Substitutions in a minibinder against a DUF2262 domain-containing protein

The target was a DUF2262 domain-containing protein from Luteimonas, or possibly one domain of it. Its site spanned strands bearing aromatic and charged side chains, bordered by an acidic helical segment and a partly nonpolar helical surface. All structures and binding effects here were computed, and experiments might show otherwise.

Target sequence: MSIFDIWKSKKPKPIDRVELDKLGSVVWSDDDESWQGLVDGISFFIGIDDSSDRPIQPLIDYTESALLNDWLRDAVNAAKDKYAADHPQFADELADLSIESVHVYLRKGSRHLNCHLGYGASDRFWALDFIDYRCTGMGFDT

Starting binder, 72 residues: EEKDLYNAYYILKQANGKRKYQPVYLDDDLLTEEEVIEKMKEKVRKVKERYESKGIEVTVSFSLRKAEDFNQ

Computed backbone of the complex, before any changes:
């Protein structure tokens, strides 16, 4: 039997809408493969775990910590400062940007967060990556 | 030959000028850059097919960023 004979198993269909205690209502998006919600003007997306038809609690808790407490805002500000120190040509642009959206997902037992910066005049896609509470990268795409 | 942890993203542009930046988590933890590129080529192909099946013409590209200790 070759490895390519692996049969696809039936997966649970994601629940279309889930009411979260502190984060409010989230709605499944097939295109984003995640549940989308909004809190304080920030869009958030909770990724699906293969064994669950709804957002798993570790990702809910992680999203709450990022958006309802200050660690993400503080970490983003620190990362912007470090990036601007290394690349002074972007300092004014980054100062005008704020957290627009976050994507939260589980990868091999670790919680990952991708943070997109927006609401400024930049036409660059600025983003930061986190594993748990540690920034693992920052940059932009066009 | 080096295997590292990568973050990956696709960038989608519609003919009407709308743009989307979407992170993609990868199933495997440690991969060579070439392995990540091959996975993202397949992901981009599938995303393009999905939008085109809805009648939406798109251009889809990807990028990747090696996960490192940014604050060191």
């Amino acid at each position: 039997m070759s490895i390519f004979d692996i049969w696809k198993s039936k997966k649970p269909k994601p629940i279309d809408r889930v009411e979260l205690d502190k984060l409010g209502s989230v709605v499944w998006s097939d295109d984003d493969e995640s549940w989308q919600g909004l809190v304080d003007g920030i869009s958030f997306f909770i990724g699906i775990d293969d064994s669950s038809d709804r957002p798993i609690q570790p990702l809910i808790d992680y999203t709450e910590s990022a958006l309802l407490n200050d660690w993400l805002r503080d970490a983003v500000n620190a990362a912007k400062d470090k990036y601007a120190a290394d690349h002074p040509q972007f300092a004014d642009e980054l100062a005008d940007l704020s957290i627009e959206s976050v994507h939260v997902y589980l990868r091999k037992g670790s919680r990952h967060l991708n943070c997109h910066l927006g609401y400024g005049a930049s036409d660059r896609f600025w983003a930061l990556d986190f594993i748990d509470y540690r920034c693992t990268g920052m940059g932009f795409d066009t | 030959e080096e295997k590292d942890l990568y973050n990956a993203y696709y960038i989608l542009k519609q003919a009407n000028g709308k743009r989307k930046y979407q992170p993609v988590y990868l199933d495997d933890d440690l991969l060579t850059e070439e392995e990540v590129i091959e996975k993202m080529k397949e992901k981009v192909r599938k995303v393009k097919e999905r939008y085109e099946s809805k009648g939406i013409e798109v251009t889809v590209s990807f990028s990747l960023r090696k996960a490192e200790d940014f604050n060191q």

Initially, binder Y21 and P23 lay against the target's strands, while binder Y9, S63 and R65 engaged target D129 and D141. The binder's first helix faced target D31 and E33, and its loop residue F70 nestled between target Y83 and M138.

K20W, Q22M, E68D and F70Y drew a prediction of worse binding. Binder W20 traded a salt bridge with target D32 for packing on target F45, while binder M22 leaned on target D32 and H103. Binder D68 kept its backbone bond and Y70 retained much of the original packing. Losing the charge pair may have cost something, but no substitution was isolated.

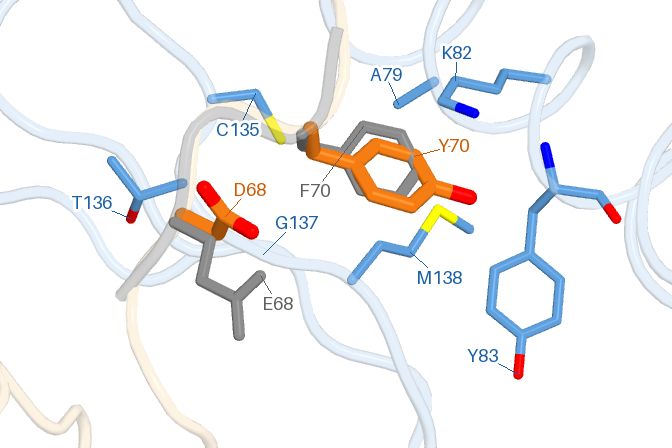
F70Y and E68D, with old side chains in gray, new ones in orange, and target residues including Y83, C135 and T136 in blue. In every panel, a dashed line is a polar contact in that particular model; the text counts only contacts that most of the models share.

N7L, D69L and F70L were annotated as giving a much worse predicted binder. Binder L7 still met target D129, and binder L69 had no lasting contact. Binder L70 no longer reached target A79, K82, Y83, G137 or M138, suggesting that leucine could not fill the ring's space.

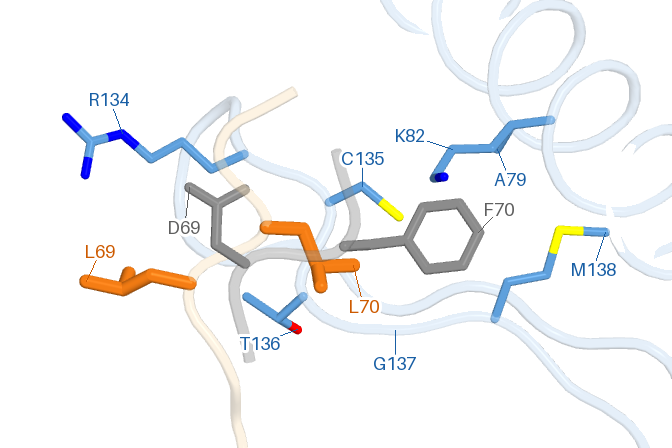
F70L and D69L beside target A79, K82 and R134 through M138.

Our model suggested that A67L hindered recognition of the target. The binder's loop alanine had grazed target T136, and leucine also brushed target R107, H112 and I131. Despite new contacts elsewhere, binder Y9 lost packing on target D129, as did binder F70 on target Y83, so the added bulk may have disturbed the fit.

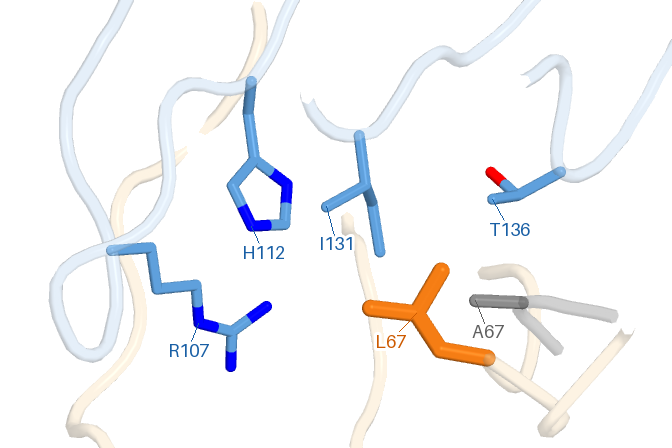
A67L among target R107, H112, I131 and T136.

For K13Y, L26F and R65F, the computed call was far worse. Binder F65 still lay on target G137 and M138 but could not replace arginine's salt bridge with target D129. The binder shifted, losing hydrogen bonds from its Y6 and position 26 to target R107 and from its Y9 to target D129. A carboxylate deprived of polar partners plausibly contributed.

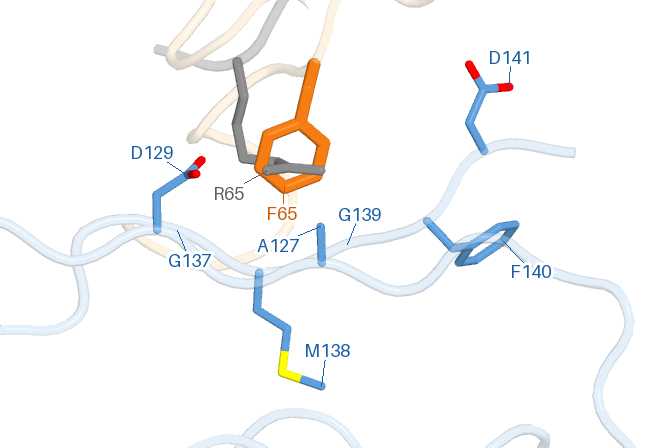
R65F near target A127, D129 and G137 through D141.

The N7V, Y25K, L26F and R65A mutant was expected to be a far poorer binder. The original binder residues had engaged target Y105, R107 and D129. The mutant could not be placed reliably, leaving no new contacts to interpret.

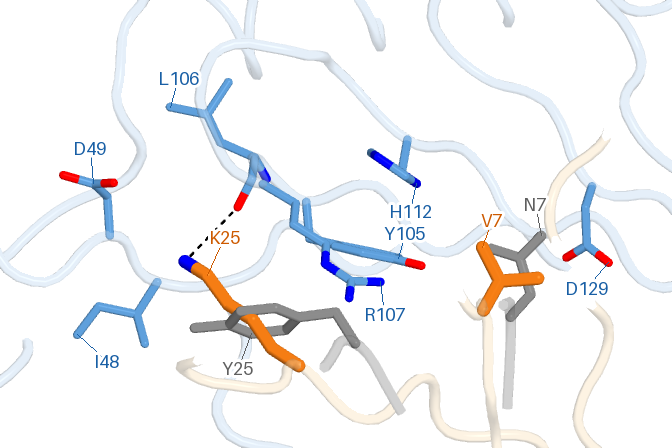
Y25K and N7V with target residues including Y105, R107 and D129.

Modelling indicated that R19K, K20I, Y21L and L26K greatly hindered recognition. Binder K19 let go of target D123 and F125, and binder I20 forfeited the salt bridge to target D32. Binder L21 lacked tyrosine's packing on target F125 and A127 and its hydrogen bond to target D141. The binder moved, suggesting that its second strand had helped position it.

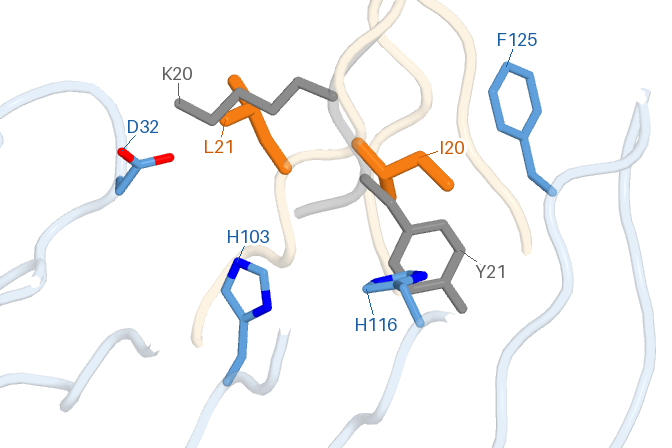
Y21L and K20I near target D32, H103, H116 and F125, with the old binder overlaid on the new pose.

K41E, L64I, D69N and F70Y were predicted to weaken binding. Binder positions 41 and 64 had no stable target contact before or after, and 69 stayed marginal. Binder Y70 disengaged entirely. Since tyrosine had packed there in the first mutant, its hydroxyl alone seemed an insufficient explanation.

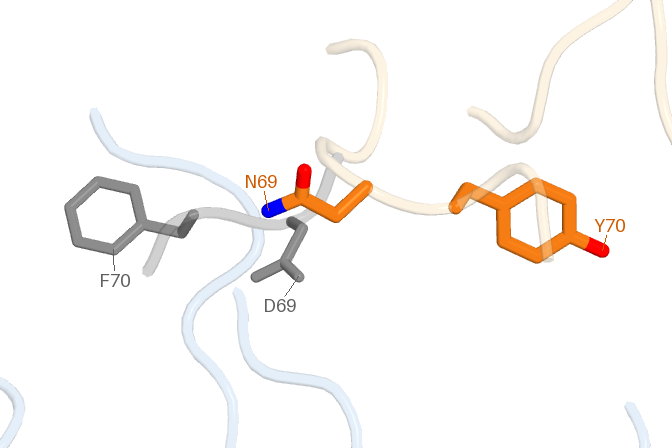
F70Y and D69N, with the old binder overlaid on the new pose.

R50K, S63K and D69W gave a much worse binder in the prediction. Binder K50 kept the salt bridge with target D31, and binder W69 gained packing on target C135 through G137. However, hydrogen bonds from binder 63 to target D141 and binder R19 to target D123 disappeared, and binder F70 left target G137. These losses may have outweighed the added packing.

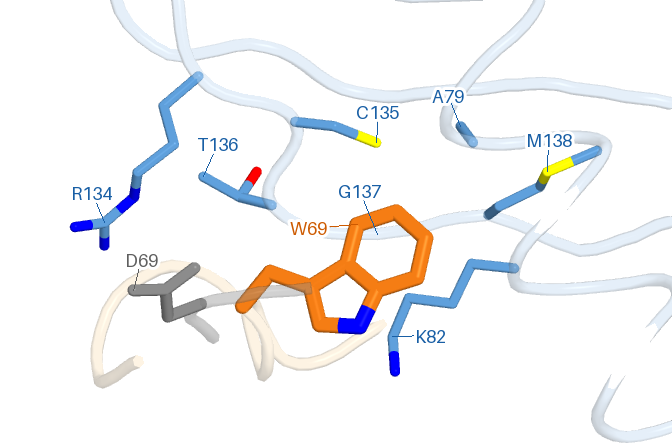
D69W beside target A79, K82 and R134 through M138.

Our model suggested that D4H enhanced recognition, and this mutant replaced the starting binder as the best design so far. Neither residue at this loop position held a target contact. Binder R65 gained packing on target G139, but the contacts offered no direct explanation.

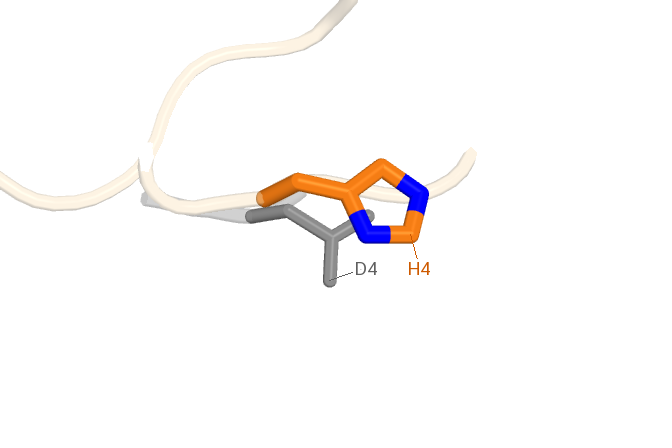
D4H, with no target residue close enough to draw.

With Y25N, K54R and N71D added, the predicted call was better, and all three were carried forward. Binder N25 gave up packing on target G47 but stayed on target Y105 and hydrogen-bonded to the backbone of target L106, a role suited to a short amide. Binder R54 preserved the salt bridge with target D31, while binder D71 remained peripheral.

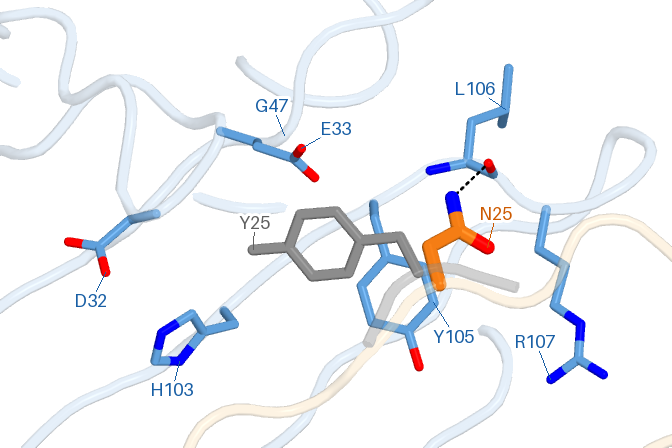
Y25N with target residues including G47, Y105 and L106.

The reversion D71N was annotated as probably neutral for predicted binding and was not kept. Either residue only skimmed the surface near target C135. The preceding gain therefore seemed to come from Y25N, K54R or both.

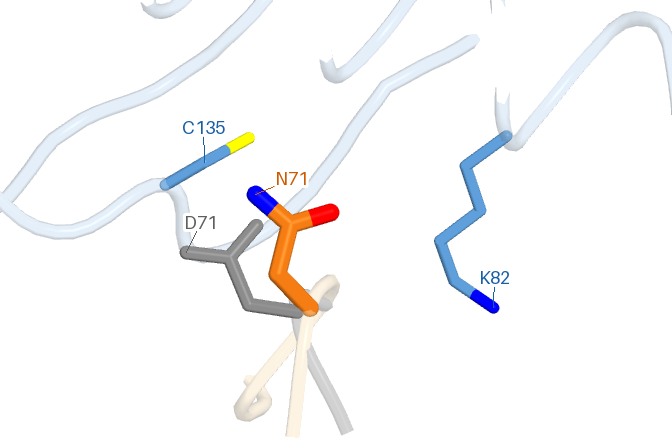
D71N near target K82 and C135.

In the model, H4F, Y51W and D71N hindered recognition. Binder W51 pressed more closely on target D31, while binder R50 moved its salt bridge from that residue to target E33, and binder K43 lost its own. The larger ring may have upset these charge pairs, although replacing binder H4 could also have mattered.

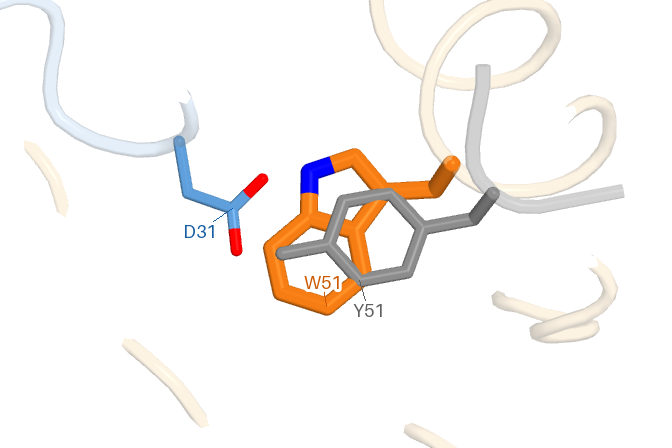
Y51W beside target D31.

Y9N, D29E and D69E received a computed call of worse. Binder N9 bonded to target D141 instead of D129, and binder Y21 and R65 lost their packing and salt bridge, respectively, with target D141. Binder E29 also stopped packing on target K108. A new salt bridge from binder D71 to target R134 apparently did not compensate.

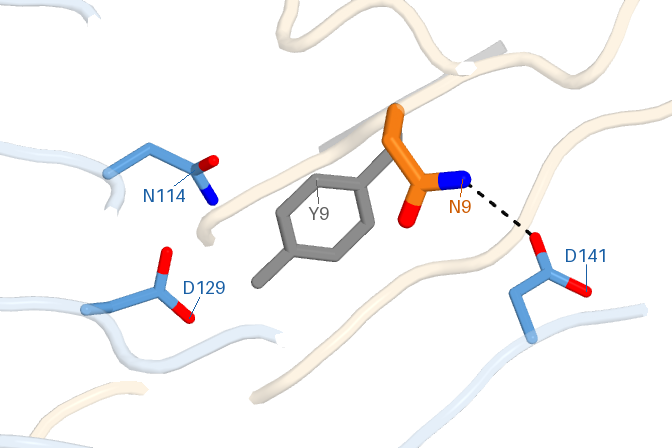
Y9N near target N114, D129 and D141.

D28H was predicted to be a neutral change and was set aside. This binder loop position bonded to target R107 through its backbone both before and after, which probably explained the tolerance.

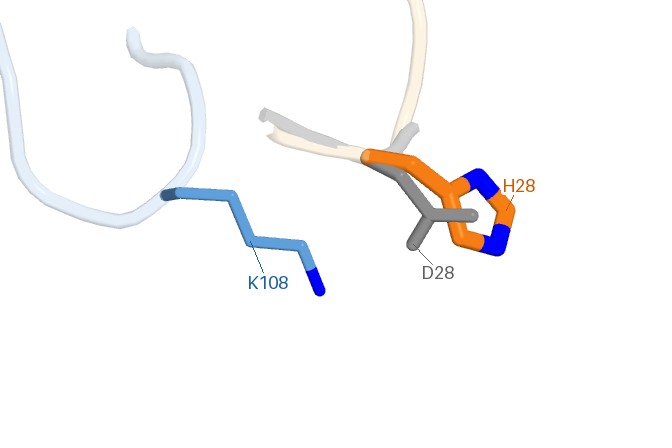
D28H beside target K108.

Our model suggested that L5I, R19E and D29N left recognition about the same, and they were not retained. Binder E19 stayed on target F125 but lost the bond to target D123, and binder R65 lost its salt bridge to target D141. Binder I5 packing on target I131 and binder N29 bonding to target R107 may have offset this.

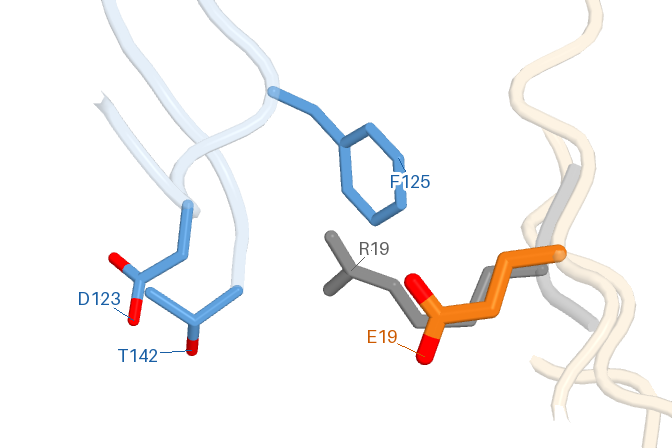
R19E near target D123, F125 and T142.

For D27N, the prediction was no real difference, leaving the best design so far unchanged. Both side chains made only glancing contact around target K108, so the charge seemed dispensable.

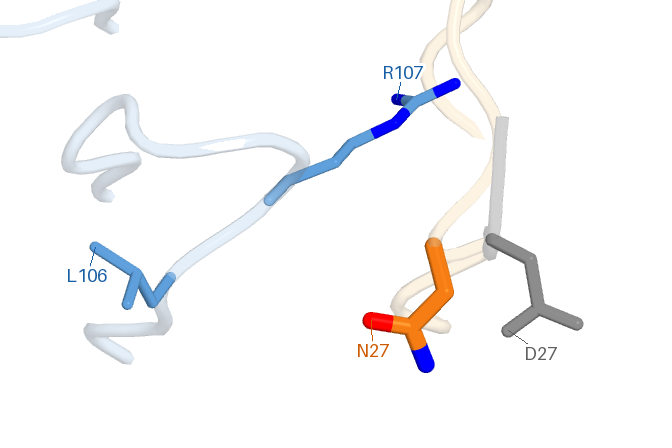
D27N beside target L106 and R107.

Q22R, D27N, D28A and L64F yielded a better predicted binder, which became the best design so far. Where glutamine had scarcely reached, binder R22 packed on target D32 and H103 and formed a salt bridge with the former. Binder A28 kept its backbone bond to target R107, and binder D29 added another. With binder N27 marginal and F64 out of contact, Q22R was the likeliest contributor, though it was never tested alone.

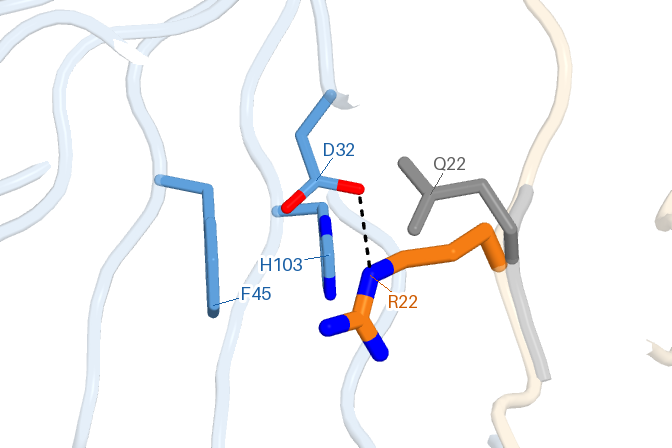
Q22R among target D32, F45 and H103.

Modelling indicated that E68F did not appreciably affect recognition, and it was not adopted. The backbone-to-backbone hydrogen bond with target T136 persisted, as it had with aspartate, suggesting that the side chain mattered little.

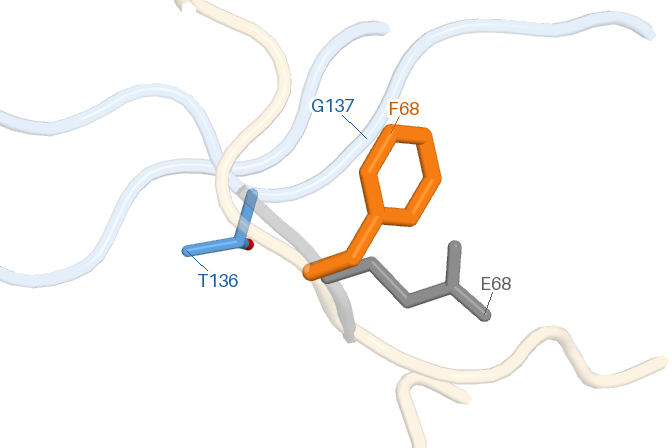
E68F beside target T136 and G137.

The best design overall carried D4H, Q22R, Y25N, D27N, D28A, K54R, L64F and N71D. It was predicted to bind far better than the start, with a confidently modelled interface.

Final sequence: EEKHLYNAYYILKQANGKRKYRPVNLNADLLTEEEVIEKMKEKVRKVKERYESRGIEVTVSFSFRKAEDFDQ

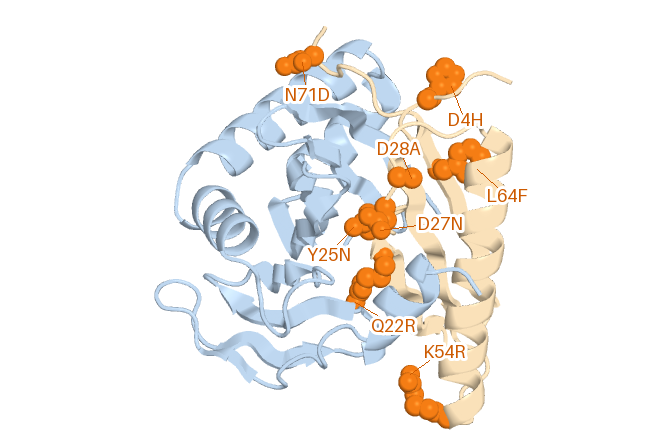
The final complex, with the target in pale blue, the binder in pale orange and side chains differing from the start as orange spheres.

Taken together, the predictions favored basic binder side chains opposite the target's carboxylates: K20 and R22 at target D32, K43 at target E33, R50 and R54 near target D31, and R65 at target D129 and D141. They also favored keeping the hydrogen-bonding hydroxyl residues Y9, Y21 and S63 in the binder. Packing came from binder Y21 and P23 on the target's strands and from binder F70 between target Y83 and M138. Binder N25 suited the backbone of target L106, whereas binder positions 28 and 68 bonded through their own backbones and tolerated different side chains. The predictions disfavored leucine at binder position 67, along with mutants that shrank Y9, Y21 or F70, removed the charge of K20 or R65, or enlarged Y51 or S63, although those all included other substitutions.